Researcher: The target is a PaaI family thioesterase from Alphaproteobacteria.

Target sequence: MAFVQCPADFDGGPEVAHGGWIAGVFDDVLGRFLTHRGVKSVTATLSVSFLMPVPVARPLVLRTRVLSREGRRITMAGALRLEDEHQDRATAEGVWVERRPDHFERHRAQMSADRPDTP

Starting minibinder sequence: LEELLKLLESRSGSYGEVFTAPLVDKLLKKNGGSVKATIKDLKKLRKKIKKKSKSKEAKMKARAVKAAIEDLKEEGPDWNVVVIFPN

Structure prediction before any mutation:
Amino acid sequence: MAFVQCPADFDGGPEVAHGGWIAGVFDDVLGRFLTHRGVKSVTATLSVSFLMPVPVARPLVLRTRVLSREGRRITMAGALRLEDEHQDRATAEGVWVERRPDHFERHRAQMSADRPDTP
Amino acid sequence: LEELLKLLESRSGSYGEVFTAPLVDKLLKKNGGSVKATIKDLKKLRKKIKKKSKSKEAKMKARAVKAAIEDLKEEGPDWNVVVIFPN
């Protein structure tokens, strides 16, 4: 899985992260947080609010949490700020869908789902 | 100590990321969900990181642990912290 990195671009001033890069960071971090918690998932939706410019040359703190769980749908929030600031410069909310927890693989179901004769 | 330090993920390349969730989750489990005890453990760990090495990576990990401590104090255990460092 490739994470889009925002290289420093020199335009004669502080470099500001591209919105796509910020969205990519939220997607990657929120998904990897779920992986750390033992949840394999795919992103279904992601909505990002760009509140203030985000410089790429300073350390950033991204906070994540689960907002709700409805079956396999997990709603997550993210908030991004500079390390030395309190207020968020960007926020995100999204839905991840848990992959089936069928003990790693669906091979047994796939063999049954290959029922070419009947449903 | 060394096993706990392995739980602080980092990524080299264009920038480094330090994920604190594996470490914090493990300490919360060890401490029966106690946020207070977990913060105490994190403070001890941060001190050891700073004593053991002055490398850029060790400094990044110590700063990430500090951010995790602050988040636990303010928001409790539901939020988790990743710190992203420039090159």

Modeller: All structures here, and all verdicts on whether a swap helps, hurts or maintains binding, are computed rather than measured.

Researcher: The first mutant is Asn80Phe, in the binder's third strand. Asn80 lies against target Phe33 and shares a backbone hydrogen bond with target Thr64. What happens?

Modeller: Predicted affinity increases, and this becomes the current lead. Phe80 keeps both interactions and also reaches target Arg37, so the broad ring probably helps by spanning the two helix side chains. Elsewhere, binder Arg11, Tyr15 and Val81 settle against target Arg32, Val25 and Val61, respectively.

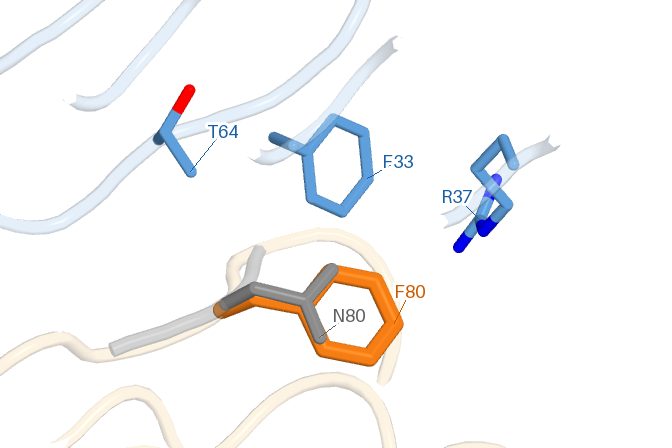
Asn80Phe beside target Phe33, Arg37 and Thr64, with the old side chain gray, the new one orange and target residues blue. Dashes in these pictures mark polar contacts in a single prediction; the text follows the consensus of the predictions, so the two can differ.

Researcher: What about Glu74His/Asp78Trp? Glu74, in the binder's third helix, hydrogen-bonds to target His86, while Asp78 in the following loop grazes target Thr64 and Arg65.

Modeller: Predicted binding is weaker. Trp78 rests on target Arg65, but His74 hardly reaches target His86, and binder Tyr15 leaves target Val25. The lost hydrogen bond may outweigh the added packing, though either swap could be responsible.

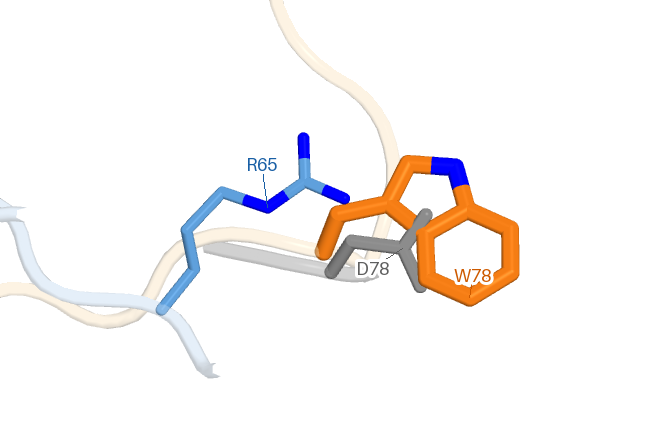
Asp78Trp with target Arg65.

Researcher: Binder Val82, in the third strand, touches target Val29 and pairs its backbone with target Leu62. How does Val82Leu fare?

Modeller: It is expected to reduce affinity greatly. Leu82 keeps both contacts, but binder Tyr15 loses target Trp21 and Val25, and binder Arg11 comes off target Arg32. I infer that the longer side chain fits poorly here and disturbs nearby packing. Valine's branching also suits a strand.

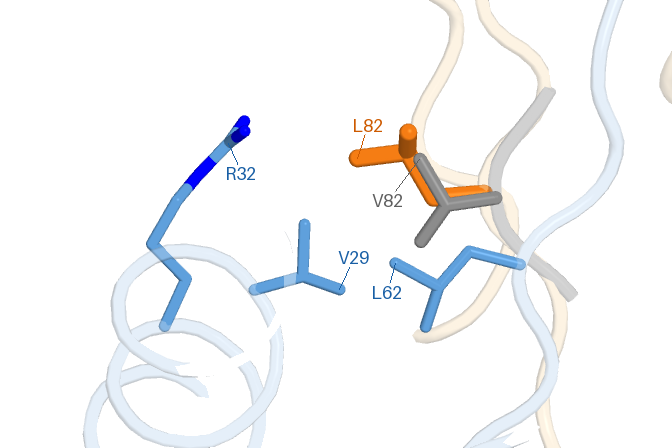
Val82Leu among target Val29, Arg32 and Leu62.

Researcher: And Asp71Gln/Phe80Ile? Asp71, in the binder's third helix, leans on target Arg63, and Phe80 spans target Phe33 and Arg37.

Modeller: Predicted affinity decreases, and the binder shifts position. Both new residues only skim the target, the backbone bond to target Thr64 disappears, and binder Pro86 loses target Arg58 and Pro59. The third strand seems to sit less snugly, but I cannot assign that to one swap.

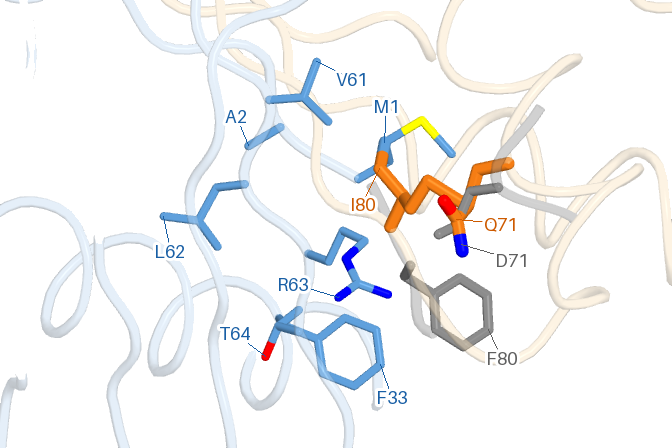
Asp71Gln/Phe80Ile with target residues including Phe33, Leu62, Arg63 and Thr64.

Researcher: In the binder's first helix, Asp25 forms a salt bridge with target Arg37 and a hydrogen bond with target His36. What does Asp25Tyr do?

Modeller: Predicted binding is much weaker. Tyr25 lies against target Arg37 without either polar interaction, and binder Phe80 loses that arginine. A new hydrogen bond from binder Glu9 to target His36 does not compensate. The small acid probably both balances the arginine's charge and positions it.

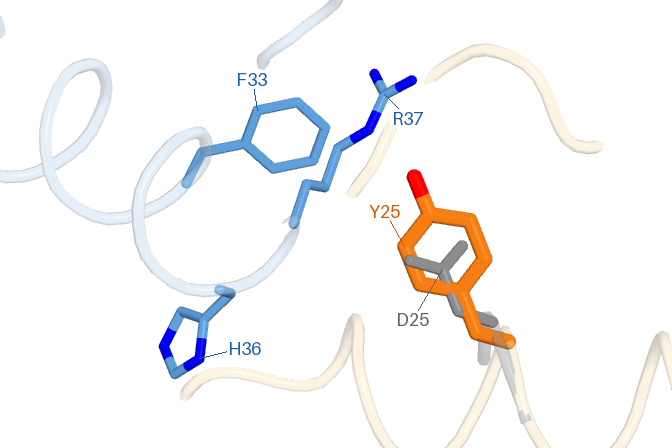
Asp25Tyr near target Phe33, His36 and Arg37.

Researcher: Consider Arg63Lys/Ile84Gln. The binder's own Arg63, in its third helix, forms a salt bridge with target Glu83. Ile84, in its third strand, contacts target Leu62 and bonds to the backbone of target Leu60.

Modeller: Predicted affinity decreases sharply. The binder cannot be placed reliably, so its new contacts are unknown. Putting a polar amide against a leucine could be costly, although the lysine may contribute too.

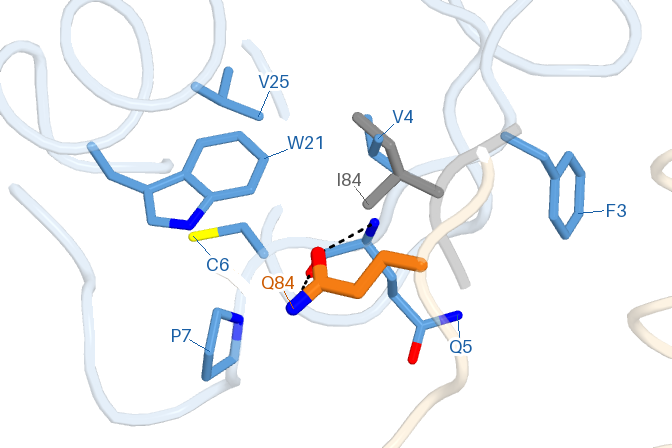
Ile84Gln with target residues including Phe3, Trp21 and Val25.

Researcher: What of Arg63Lys/Phe85Leu? Binder Arg63 again starts out paired with target Glu83, and third-strand Phe85 rests on target Pro59.

Modeller: This mutant is expected to reduce affinity. Lys63 only brushes target Glu83, and Leu85 finds no lasting partner. Arginine's reach and an aromatic face against proline may both matter, but these swaps do not separate the two.

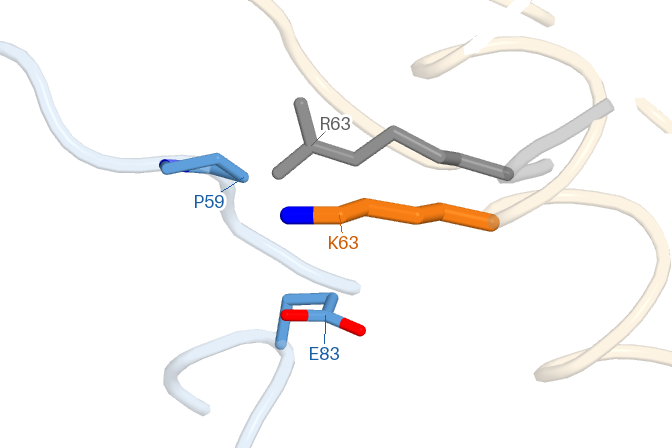
Arg63Lys with target Pro59 and Glu83.

Researcher: Binder Trp79, in the loop before the third strand, lies across target Arg63, Thr64 and Arg65. What follows from Trp79Gly?

Modeller: Weaker predicted binding. Glycine scarcely meets that stretch, and binder Ile84 and Tyr15 lose packing too. New contacts, including a salt bridge from binder Glu74 to target Arg63, fail to make up the difference. Removing the indole likely sacrifices buried surface and loosens the loop.

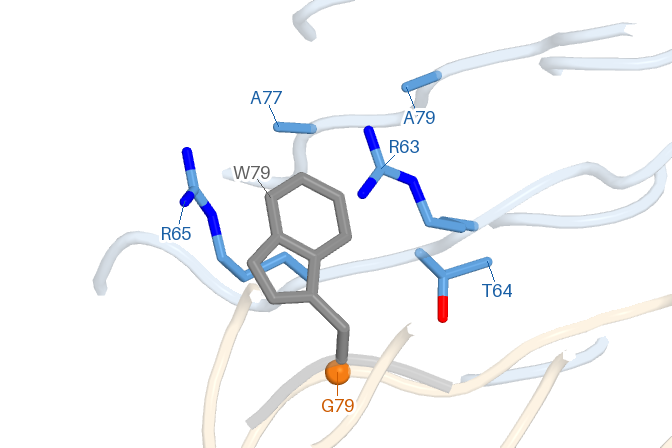
Trp79Gly beside target Arg63, Thr64, Arg65, Ala77 and Ala79.

Researcher: How about Glu75Asp/Phe80Ile? Glu75, in the binder's third helix, pairs its charge with target Arg63, while Phe80 covers target Phe33 and Arg37.

Modeller: Predicted affinity decreases. Asp75 preserves the salt bridge, and Ile80 retains target Phe33 and the backbone bond but misses target Arg37. That missing contact is a plausible cause, though shortening the acid could also cost something.

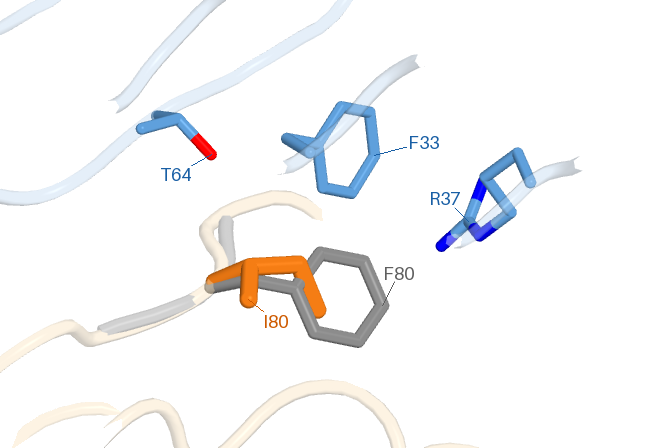
Phe80Ile with target Phe33, Arg37 and Thr64.

Researcher: Ile84Lys/Pro86Leu changes the end of the binder's third strand. Ile84 meets target Leu60 and Leu62, and Pro86 nestles against the target loop at Ala57, Arg58 and Pro59. What is the result?

Modeller: Predicted binding is far weaker, and the binder moves. Lys84 keeps the backbone bond to target Leu60 but now touches target Val25, while Leu86 meets target Trp21 and Val56. Together, a charge on a nonpolar surface and the loss of proline's rigid ring may unseat this end.

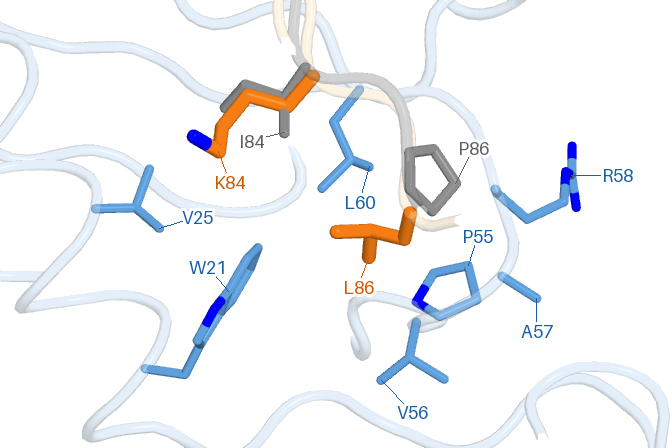
Ile84Lys/Pro86Leu with target residues including Trp21, Val25, Val56 and Leu60.

Researcher: And Arg11Lys/Pro86Ala? Arg11, in a binder loop, forms a salt bridge with target Asp28 and lies along target Arg32 despite their like charges. Pro86 sits against the target loop as before.

Modeller: The pair is expected to reduce affinity. Lys11 loses the bridge and only grazes target Arg32, while Ala86 makes faint contact with target Ala57 and Arg58. Thinner contact at either site could explain it.

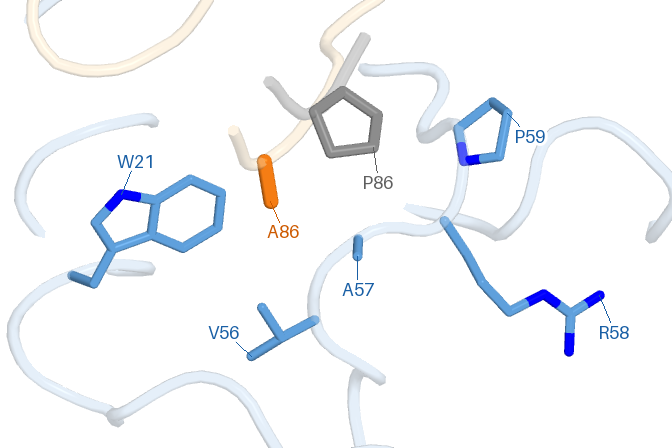
Pro86Ala near target Trp21, Val56, Ala57, Arg58 and Pro59.

Researcher: Next is Glu9Asp/Phe80Leu. Glu9, in the binder's first strand, has no consistent target partner, and Phe80 lies on target Phe33 and Arg37.

Modeller: Predicted binding is weaker. Leu80 holds target Phe33 and Thr64 but not Arg37, and binder Arg11 moves off target Arg32. As with isoleucine, this suggests that hydrophobicity alone is insufficient at position 80, although neither swap appears by itself.

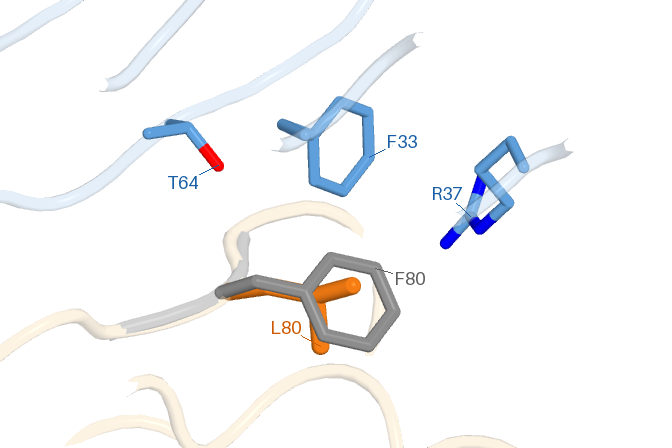
Phe80Leu with target Phe33, Arg37 and Thr64.

Researcher: What about Leu8Glu/Glu75Asn? Leu8, in the binder's first strand, makes no stable contact with the target, and Glu75 has its salt bridge to target Arg63.

Modeller: Predicted affinity increases, so both swaps join Phe80 in the current lead. Glu8 forms a salt bridge with target Arg32 and a hydrogen bond with target His36. Nearby, binder Lys6 meets that histidine and the backbone of binder Glu9 bonds to that arginine. Asn75 gives up the bridge to target Arg63. The new polar network may outweigh that loss, but the individual effects are unresolved.

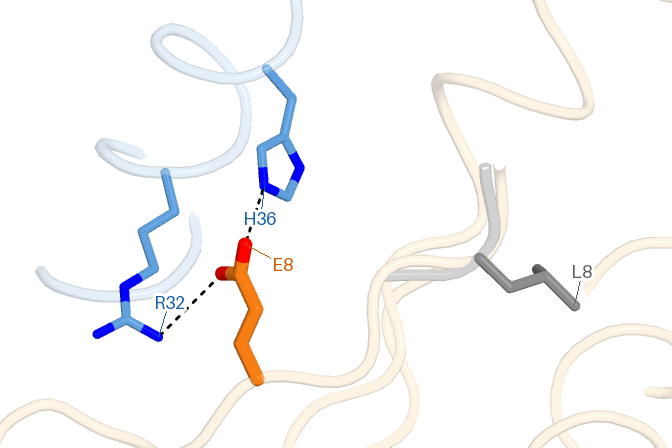
Leu8Glu with target Arg32 and His36, with the old binder superimposed on the new pose.

Researcher: Phe80Asn restores the binder's original residue where the ring contacts target Phe33 and Arg37. How does it compare now?

Modeller: Predicted affinity is essentially unchanged, and the current lead keeps Phe80. Asn80 touches target Phe33, retains the backbone bond and now hydrogen-bonds to target Arg37, which it does not do in the starting design. Engaging both side chains may matter more than aromaticity, and the ring's advantage appears to depend on the surrounding sequence.

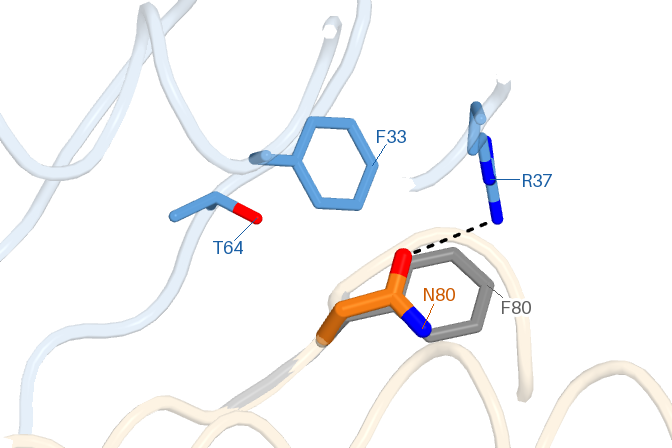
Phe80Asn with target Phe33, Arg37 and Thr64.

Researcher: Take Lys6Ile/Glu17Met. Lys6, in the binder's first strand, touches target His36. Glu17, in the second, forms a salt bridge with target Arg32 but sits close to target Asp28.

Modeller: This mutant is expected to enhance affinity and becomes the current lead. Ile6 stays on target His36, and Met17 lies along target Arg32, though binder Arg11 loses its bridge to target Asp28. Methionine may relieve repulsion between the acids, and isoleucine removes a positive charge near a basic patch. Either or both could help.

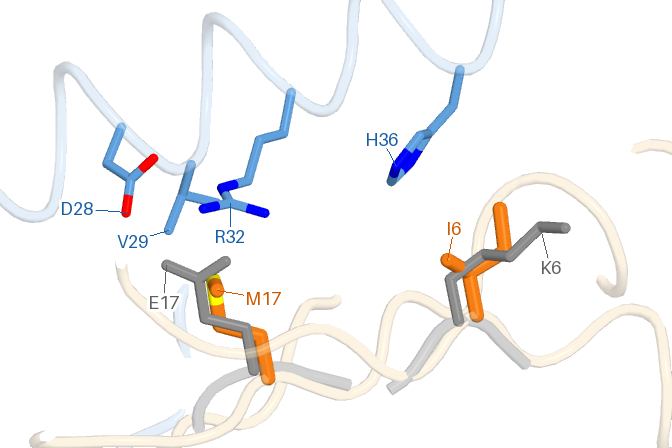
Lys6Ile/Glu17Met with target Asp28, Val29, Arg32 and His36.

Researcher: What does Arg63Glu/Glu74Trp do in the binder's third helix? Arg63 pairs with target Glu83, and Glu74 both touches and hydrogen-bonds to target His86.

Modeller: Predicted binding stays about level, so neither swap is kept. Glu63 faces the like charge of target Glu83, Trp74 preserves both interactions with target His86, and binder Asp71 gains contact with target Arg63. The salt bridge may be dispensable, or the other changes may offset its loss.

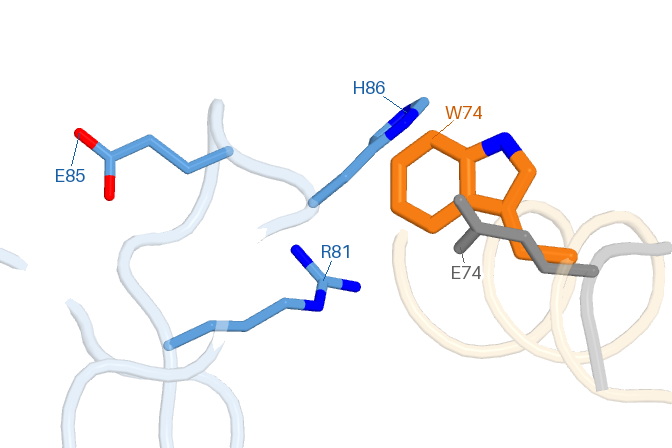
Glu74Trp near target Arg81, Glu85 and His86.

Researcher: And Trp79Pro/Phe80Asp? Binder Trp79 now covers target Arg63, Thr64, Arg65 and Ala77, while Phe80 still spans target Phe33 and Arg37.

Modeller: Predicted affinity decreases. Asp80 keeps target Phe33 and the backbone pairing and forms a salt bridge with target Arg37, but Pro79 only skims target Thr64 and Arg65. Losing the indole is the likelier cause, given Trp79Gly, though the aspartate may share in it.

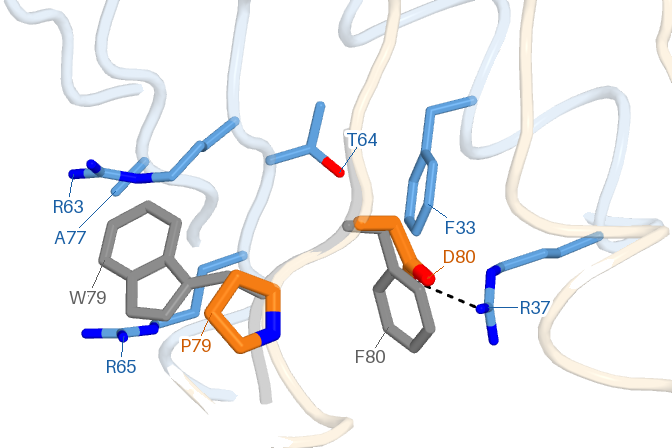
Trp79Pro/Phe80Asp with target Phe33, Arg37, Arg63, Thr64, Arg65 and Ala77.

Researcher: Which design comes out best overall?

Modeller: The one carrying Lys6Ile/Leu8Glu/Glu17Met/Glu75Asn/Asn80Phe. Its predicted binding is much stronger than the starting design's, and its interface is modelled with confidence.

Final sequence: LEELLILEESRSGSYGMVFTAPLVDKLLKKNGGSVKATIKDLKKLRKKIKKKSKSKEAKMKARAVKAAIEDLKENGPDWFVVVIFPN

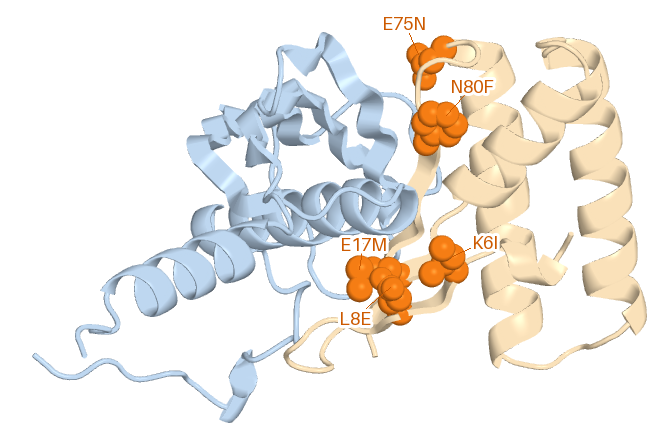
The whole final complex, with the target pale blue, the binder pale orange and side chains that differ from the start as orange spheres.

Researcher: So what does this target want from a binder?

Modeller: The predictions favor a strand whose positions 80, 82 and 84 pair with the backbone of target Thr64, Leu62 and Leu60. On the binder, single swaps support a large aromatic at 79 and a compact valine at 82. Position 80 does best reaching both target Phe33 and Arg37, as phenylalanine does and asparagine sometimes can. Paired swaps suggest keeping binder Ile84, Phe85 and Pro86 against target Leu62 and the nearby loop.

Along the target helix, the predictions favor a small acid at binder position 25 for target Arg37. With less certain individual credit, they also favor glutamate at 8 for target Arg32 and His36, and nonpolar side chains at 6 and 17, the latter lying near target Asp28.

They argue most clearly against leucine at binder position 82, tyrosine at 25 and stripping the ring from 79. Mutants with polar residues at 84, aliphatic ones at 80 or replacements for Pro86 also have weaker predicted binding, though always alongside another swap.